Q: The target is a lumazine-binding protein from Burkholderiales, or possibly one domain of it. Its sequence is: MEIDAISRALQIYFDVMYECDLEKFDLVFHPTSSLFTMKDGELSVRPFARYRSEIAARTPPKSVSQPRMDAILQIAVLSPEIAFAQVRVRLFEKVFIDNLNLLKFDGRWMIVAKIFHHARTIAAA

The binder is a nanobody, which starts as: QVQLQESGGGLVQAGGSLRLSCAASGRTSSILRTGWYRQAPGKEREFVATIWRDGLTNYADSVKGRFTISRDNAKNTVYLQMNSLKPEDTAVYYCAANEAGSPNLRVGKPSGYGYWGQGTQVTVSS

Where does it sit?

A: Numbering each chain sequentially, the target site includes E23, D26, L27 and F48 in helices, F105, R108 and M110 in strands, and P31, D106 and G107 in loops. All structures and effects on binding described here come from computational prediction, with no laboratory measurement behind them.

Q: Each step makes a substitution in the incumbent, the best design so far. Is T50H an improvement over the start?

A: No, it is predicted to be a large step backward. Binder T50, in CDR2, rests against target D106, and with histidine no reliable binding arrangement emerges. The ring may be too bulky for that spot.

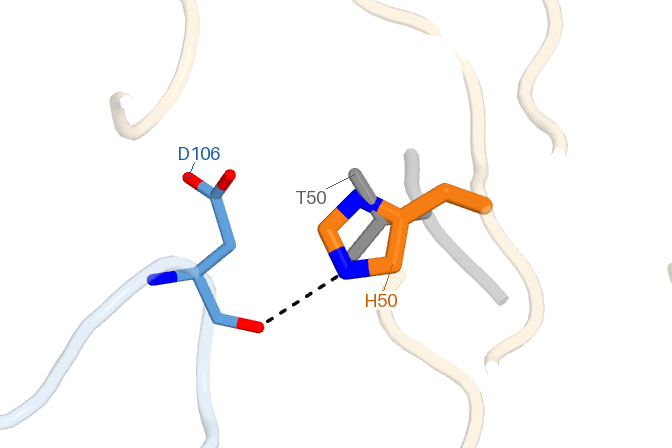
T50H is shown near target D106, with the old side chain gray, the new one orange and target residues blue. Only one of the repeated predictions is pictured each time, with dashes for its possible hydrogen bonds; a bond that most other predictions lack is treated as absent in the text.

Q: How does L56Y change affinity for the target?

A: It probably lowers it sharply, according to the prediction. Binder L56, in CDR2, lies against target R108, whose long hydrocarbon stem can suit leucine. The tyrosine variant cannot be placed with confidence, perhaps because the larger ring fits poorly.

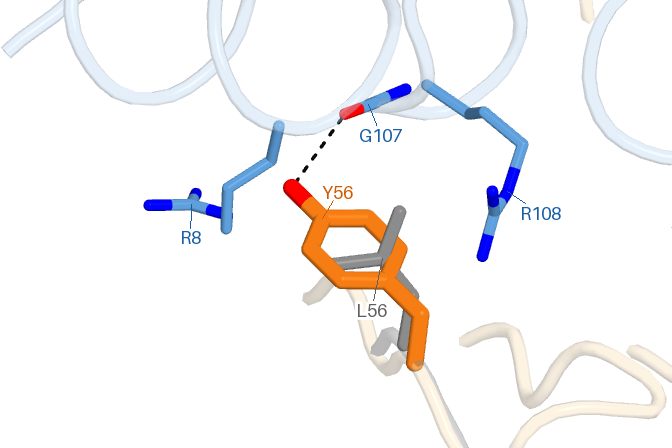
L56Y is shown with target R8, G107 and R108.

Q: Does S102W leave binding intact?

A: Yes, and it improves predicted binding, so this variant becomes the incumbent. Binder S102, in CDR3, only grazes target P31, whereas tryptophan settles against target P31 and F105, plausibly burying more nonpolar surface.

The nanobody also shifts. Its N58 gains a hydrogen bond to target D106, and its G101 backbone gains one to target D26. Meanwhile binder A100 leaves target D26, and binder L105 loses its packing and backbone hydrogen bond with target H30.

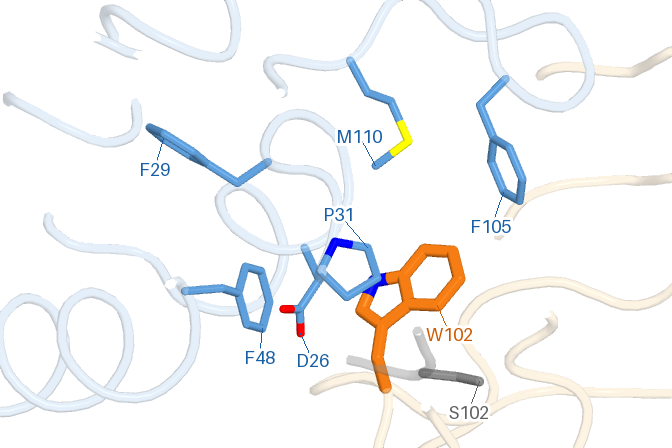
S102W is shown with target D26, F29, P31, F48, F105 and M110.

Q: How would you rate T50K: helps, hurts or neutral?

A: It hurts predicted binding badly. In the incumbent, T50 both touches and hydrogen bonds to target D106, but the lysine variant finds no dependable placement. Lysine could in principle pair with aspartate, so this result, alongside histidine's, suggests that size matters more here than charge.

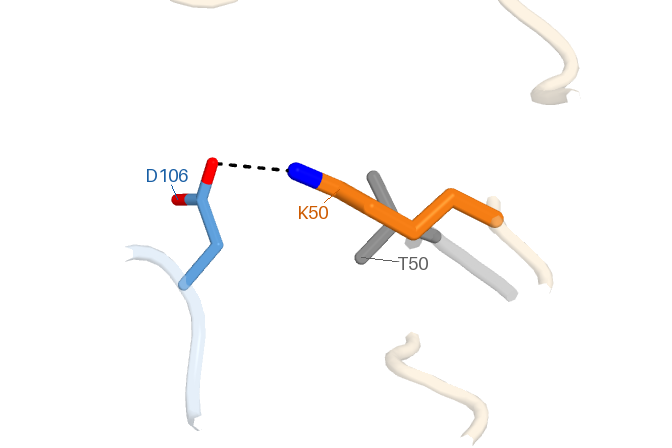
T50K is shown beside target D106.

Q: What is the expected affinity change for R53N?

A: A large decrease is expected. Binder R53, in CDR2, forms a salt bridge with target E23, while asparagine merely brushes target L27. The shorter, neutral side chain apparently lacks the reach and charge to engage that acidic helix residue.

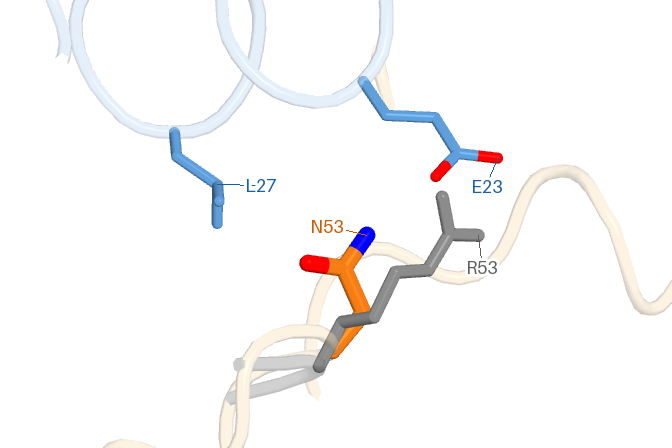
R53N is shown with target E23 and L27.

Q: Is the interaction likely to be reinforced by W102R?

A: No, the prediction is that it is undermined. Binder W102 lies against target P31 and F105, but arginine hardly reaches P31. The nanobody shifts, bringing its A100 onto target D26 and its V107 onto target F105. However, binder T50 and N58 lose their hydrogen bonds to target D106, and binder R53 loses its bridge to target E23. Like serine, arginine seems a poor stand-in for a broad aromatic face.

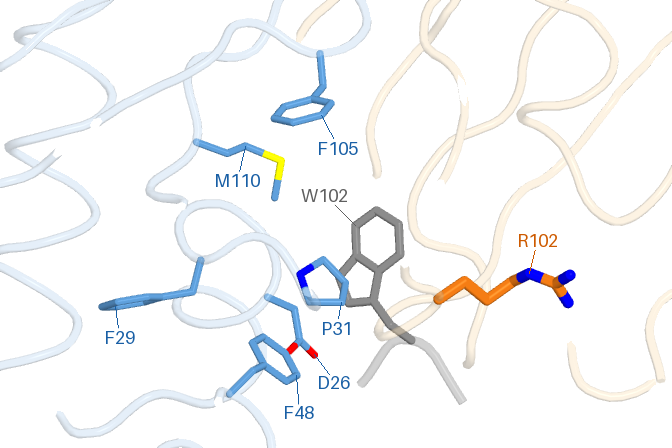
W102R is shown with target D26, F29, P31, F48, F105 and M110.

Q: Is G101V an improvement over the incumbent?

A: No, it is a major setback in predicted binding. Binder G101, in CDR3, hydrogen bonds through its backbone to target D26, and the valine variant has no convincing docked position. Glycine may permit a backbone shape or close approach that a branched side chain prevents.

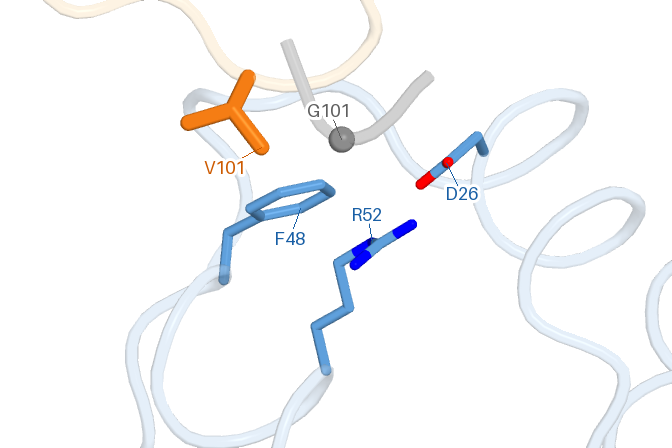
G101V is shown with target D26, F48 and R52.

Q: How does L56W change affinity?

A: Computed affinity falls steeply. Binder L56 leans on target R108, and with tryptophan the complex can no longer be modelled confidently. As with tyrosine, aromatic bulk may be the difficulty.

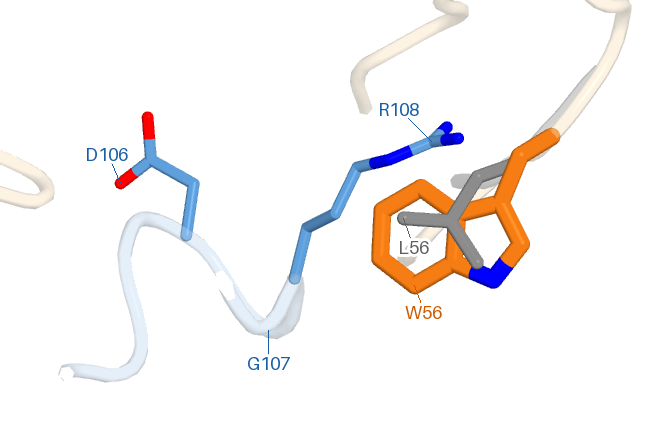
L56W is shown with target D106, G107 and R108.

Q: Does L56Y leave binding intact now that the binder carries W102?

A: No, it again severely impairs predicted binding. Leucine's contact with target R108 gives way to an uncertain placement of the whole nanobody. The change in CDR3 apparently does not make tyrosine acceptable in CDR2.

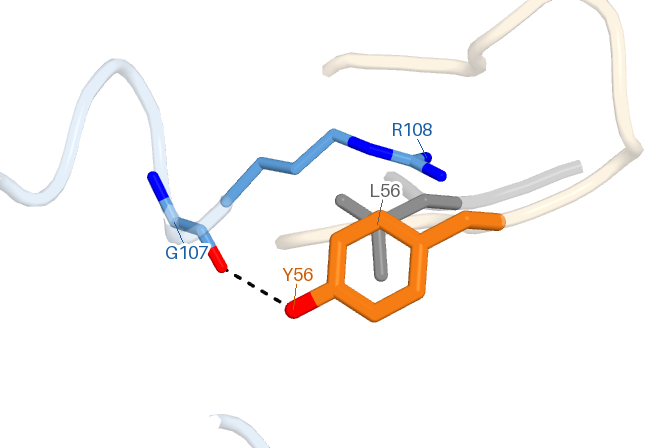
L56Y is shown with target G107 and R108.

Q: Does P110N help, hurt or make no difference?

A: It helps in the prediction, and joins S102W in the incumbent. Binder P110, in CDR3, only skims target F105, and asparagine makes no consistent target contact. Elsewhere, binder W102 gains a hydrogen bond to the backbone of target D26, and binder Y113 gains one to target D106, while binder N58 loses its own to D106. Local contacts do not explain the gain, though removing proline may let the loop settle differently.

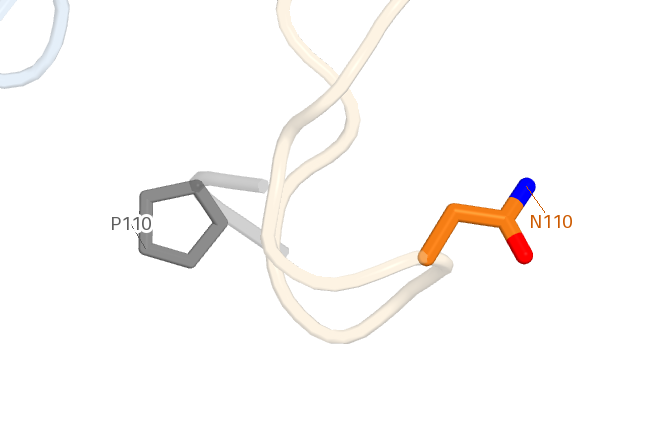
P110N is shown with the old binder laid onto the new pose and no target residue close enough to draw.

Q: What affinity change is expected for R33K?

A: A large predicted decrease. Binder R33, in CDR1, forms a salt bridge with target D106, and lysine keeps it. Yet binder T50 loses its hydrogen bond to D106, and binder R53 its bridge to target E23. Positive charge alone seems insufficient: arginine's flat, branched tip may set a geometry that other contacts depend on.

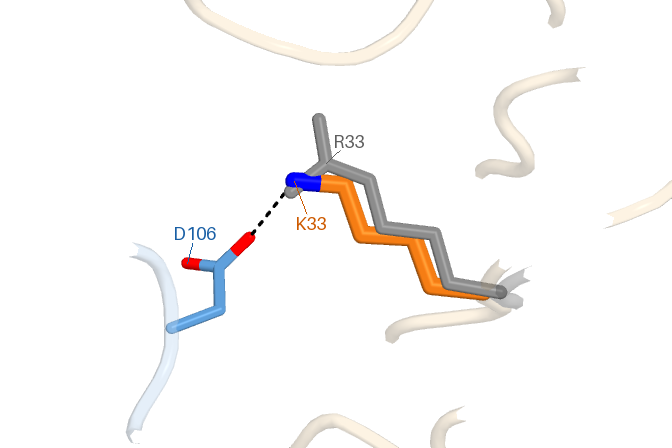
R33K is shown beside target D106.

Q: Is Y113E likely to reinforce the interaction?

A: No, it is predicted to undermine it greatly. Binder Y113, in CDR3, hydrogen bonds to target D106, whereas the glutamate variant yields no trustworthy complex. Replacing a hydrogen bond donor with a negative charge near aspartate probably introduces repulsion.

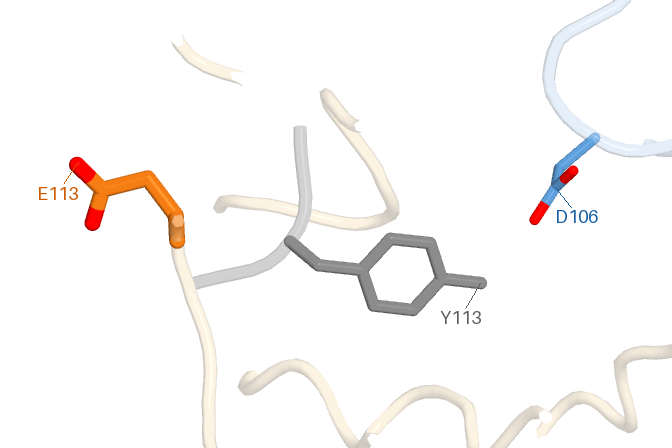
Y113E is shown with target D106.

Q: Is Y113H an improvement over the incumbent?

A: No, its modelled binding is far worse. Tyrosine's bond to target D106 disappears, and histidine holds no stable target contact, perhaps because it is too short. Binder R53 gains a salt bridge to target D26, and binder A100 comes to rest on that same residue. Against that, binder L32 leaves target L27, and the hydrogen bonds from binder T50 to target D106 and from the binder G101 backbone to target D26 are lost.

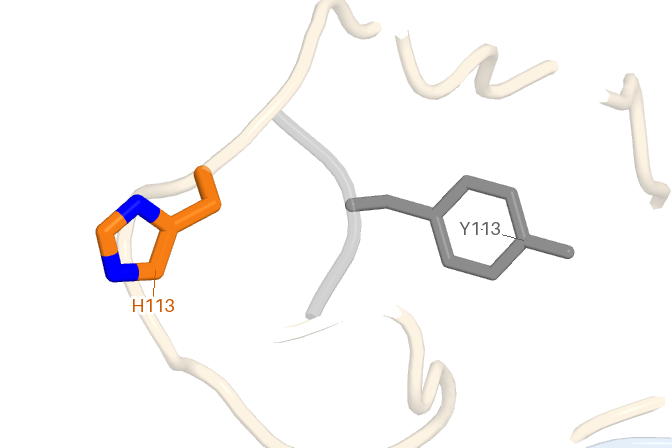
Y113H is shown with the old binder overlaid on the new pose and no target residue near enough to draw.

Q: How does R33N change affinity?

A: It is predicted to lower it greatly. The salt bridge to target D106 goes, and asparagine makes no lasting contact in its place. D106 also loses its hydrogen bond with binder T50 and its packing with binder W52. Together with the lysine result, this suggests that arginine helps organize the binder around that aspartate.

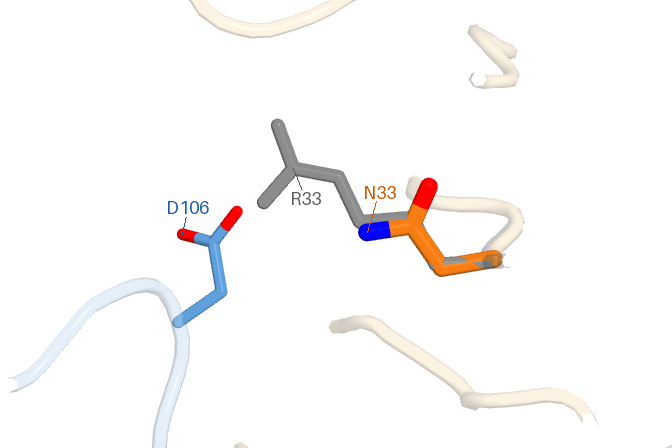
R33N is shown with target D106.

Q: Does Y113R leave binding intact?

A: No, computed binding is heavily impaired. Tyrosine hydrogen bonds to target D106, but with arginine the nanobody has no clear placement, despite the complementary charge. Since glutamate and histidine also fare badly, the position seems to depend on tyrosine's particular shape and reach.

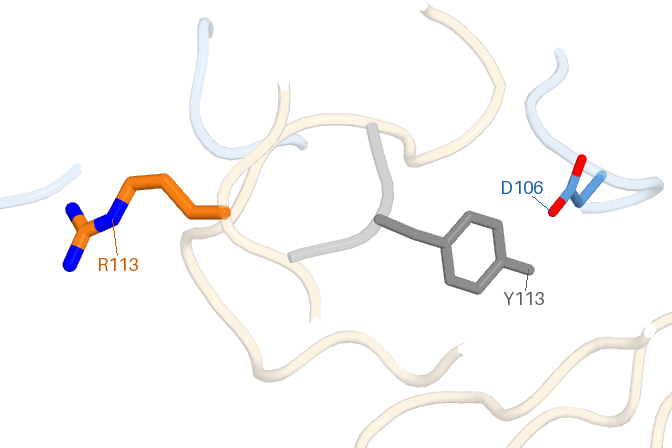
Y113R is shown with target D106, with the variant laid onto the earlier design's pose.

Q: How does L105K rate: helpful, harmful or neutral?

A: Helpful, by the prediction, and it is carried forward with S102W and P110N. In the preceding incumbent, L105 in CDR3 touches target H30 and P31; lysine keeps only P31. Binder R33 and W52 gain contact with target F105, and binder N58 regains its hydrogen bond to target D106 as binder Y113 loses its own. Lysine forms no salt bridge, so the benefit may come indirectly from these adjustments.

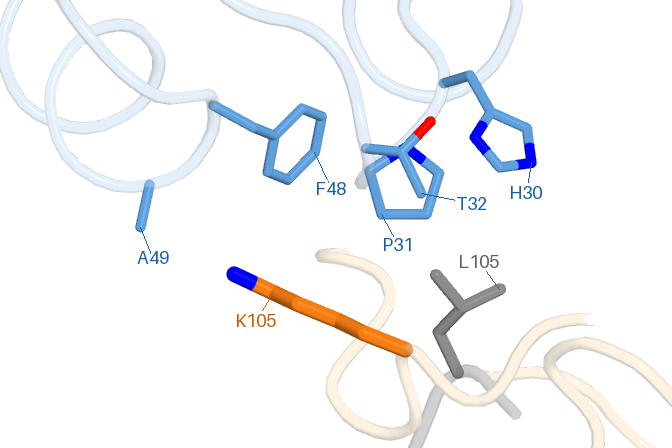
L105K is shown with target H30, P31, T32, F48 and A49.

Q: What is the expected affinity change for L56W on this incumbent?

A: A decrease is expected, though a milder one than before. Leucine contacts target R108, and tryptophan now covers target G107 as well. Binder W52 gains contact with target M110, and binder N58 bonds to the backbone of target D106. But binder L32 leaves target L27, binder R33 leaves target F105, and binder T50 loses its hydrogen bond to D106. Accommodating the ring seems to cost more elsewhere than it gains locally.

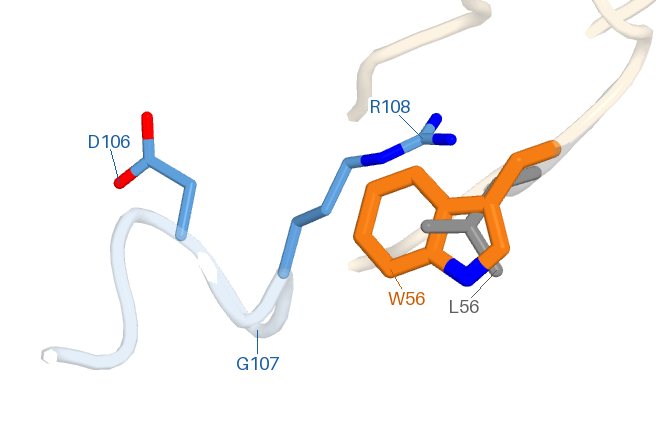
L56W is shown alongside target D106, G107 and R108.

Q: Is the interaction likely to be reinforced by N58D?

A: No, the prediction has it strongly undermined. Binder N58, in CDR2, hydrogen bonds to target D106 and lies against both it and target G107. The aspartate variant has no reliable bound arrangement. Its size is nearly unchanged, so the likely causes are the lost donor and a negative charge facing D106.

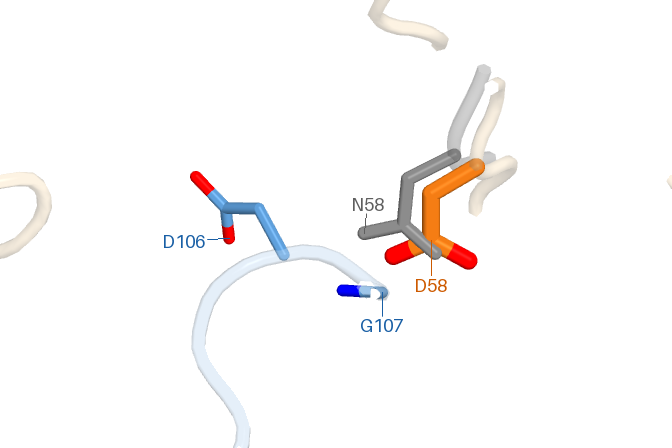
N58D is shown with target D106 and G107.

Q: Which design comes out best overall?

A: The one carrying S102W, P110N and L105K, all in CDR3. Its predicted binding is far better than the start's, and its interface is modelled with confidence. Its sequence is: QVQLQESGGGLVQAGGSLRLSCAASGRTSSILRTGWYRQAPGKEREFVATIWRDGLTNYADSVKGRFTISRDNAKNTVYLQMNSLKPEDTAVYYCAANEAGWPNKRVGKNSGYGYWGQGTQVTVSS

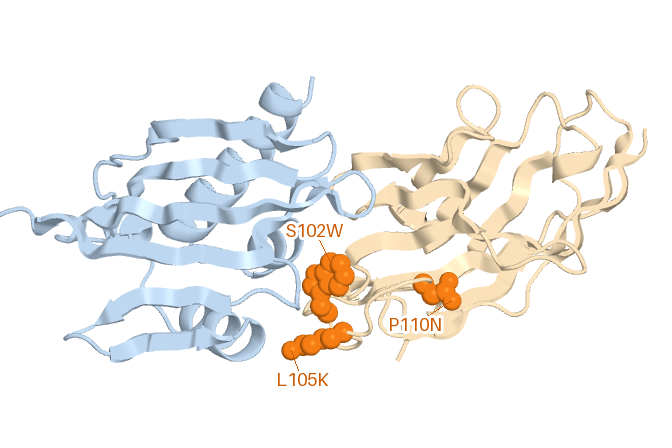
The whole final complex is shown with the target pale blue, the binder pale orange and the side chains that differ from the start as orange spheres.

Q: What does this target want from a binder?

A: The predictions favor a closely fitted polar setting for target D106: arginine at binder position 33, a small threonine at 50 and a neutral asparagine at 58, with binder W52 bonding to the aspartate's backbone. They also favor binder R53 opposite target E23. Binder D54 pairs with target R108, and binder L32 covers target D26 and L27, although no substitution tests positions 32, 52 or 54.

In CDR3, they favor tryptophan at 102, filling the patch of target P31, F48, F105 and M110, next to a glycine at 101 whose backbone meets target D26. Binder K105 and N110 are preferred too, probably for indirect reasons. Tyrosine beats every alternative tried at binder 113, even though its hydrogen bond is absent from the final design.

The predictions argue against larger side chains at binder 50 and 101, aromatic rings in place of binder L56, and acidic residues facing target D106. Nor is a positive charge near that aspartate enough, since shape and reach appear to matter as well.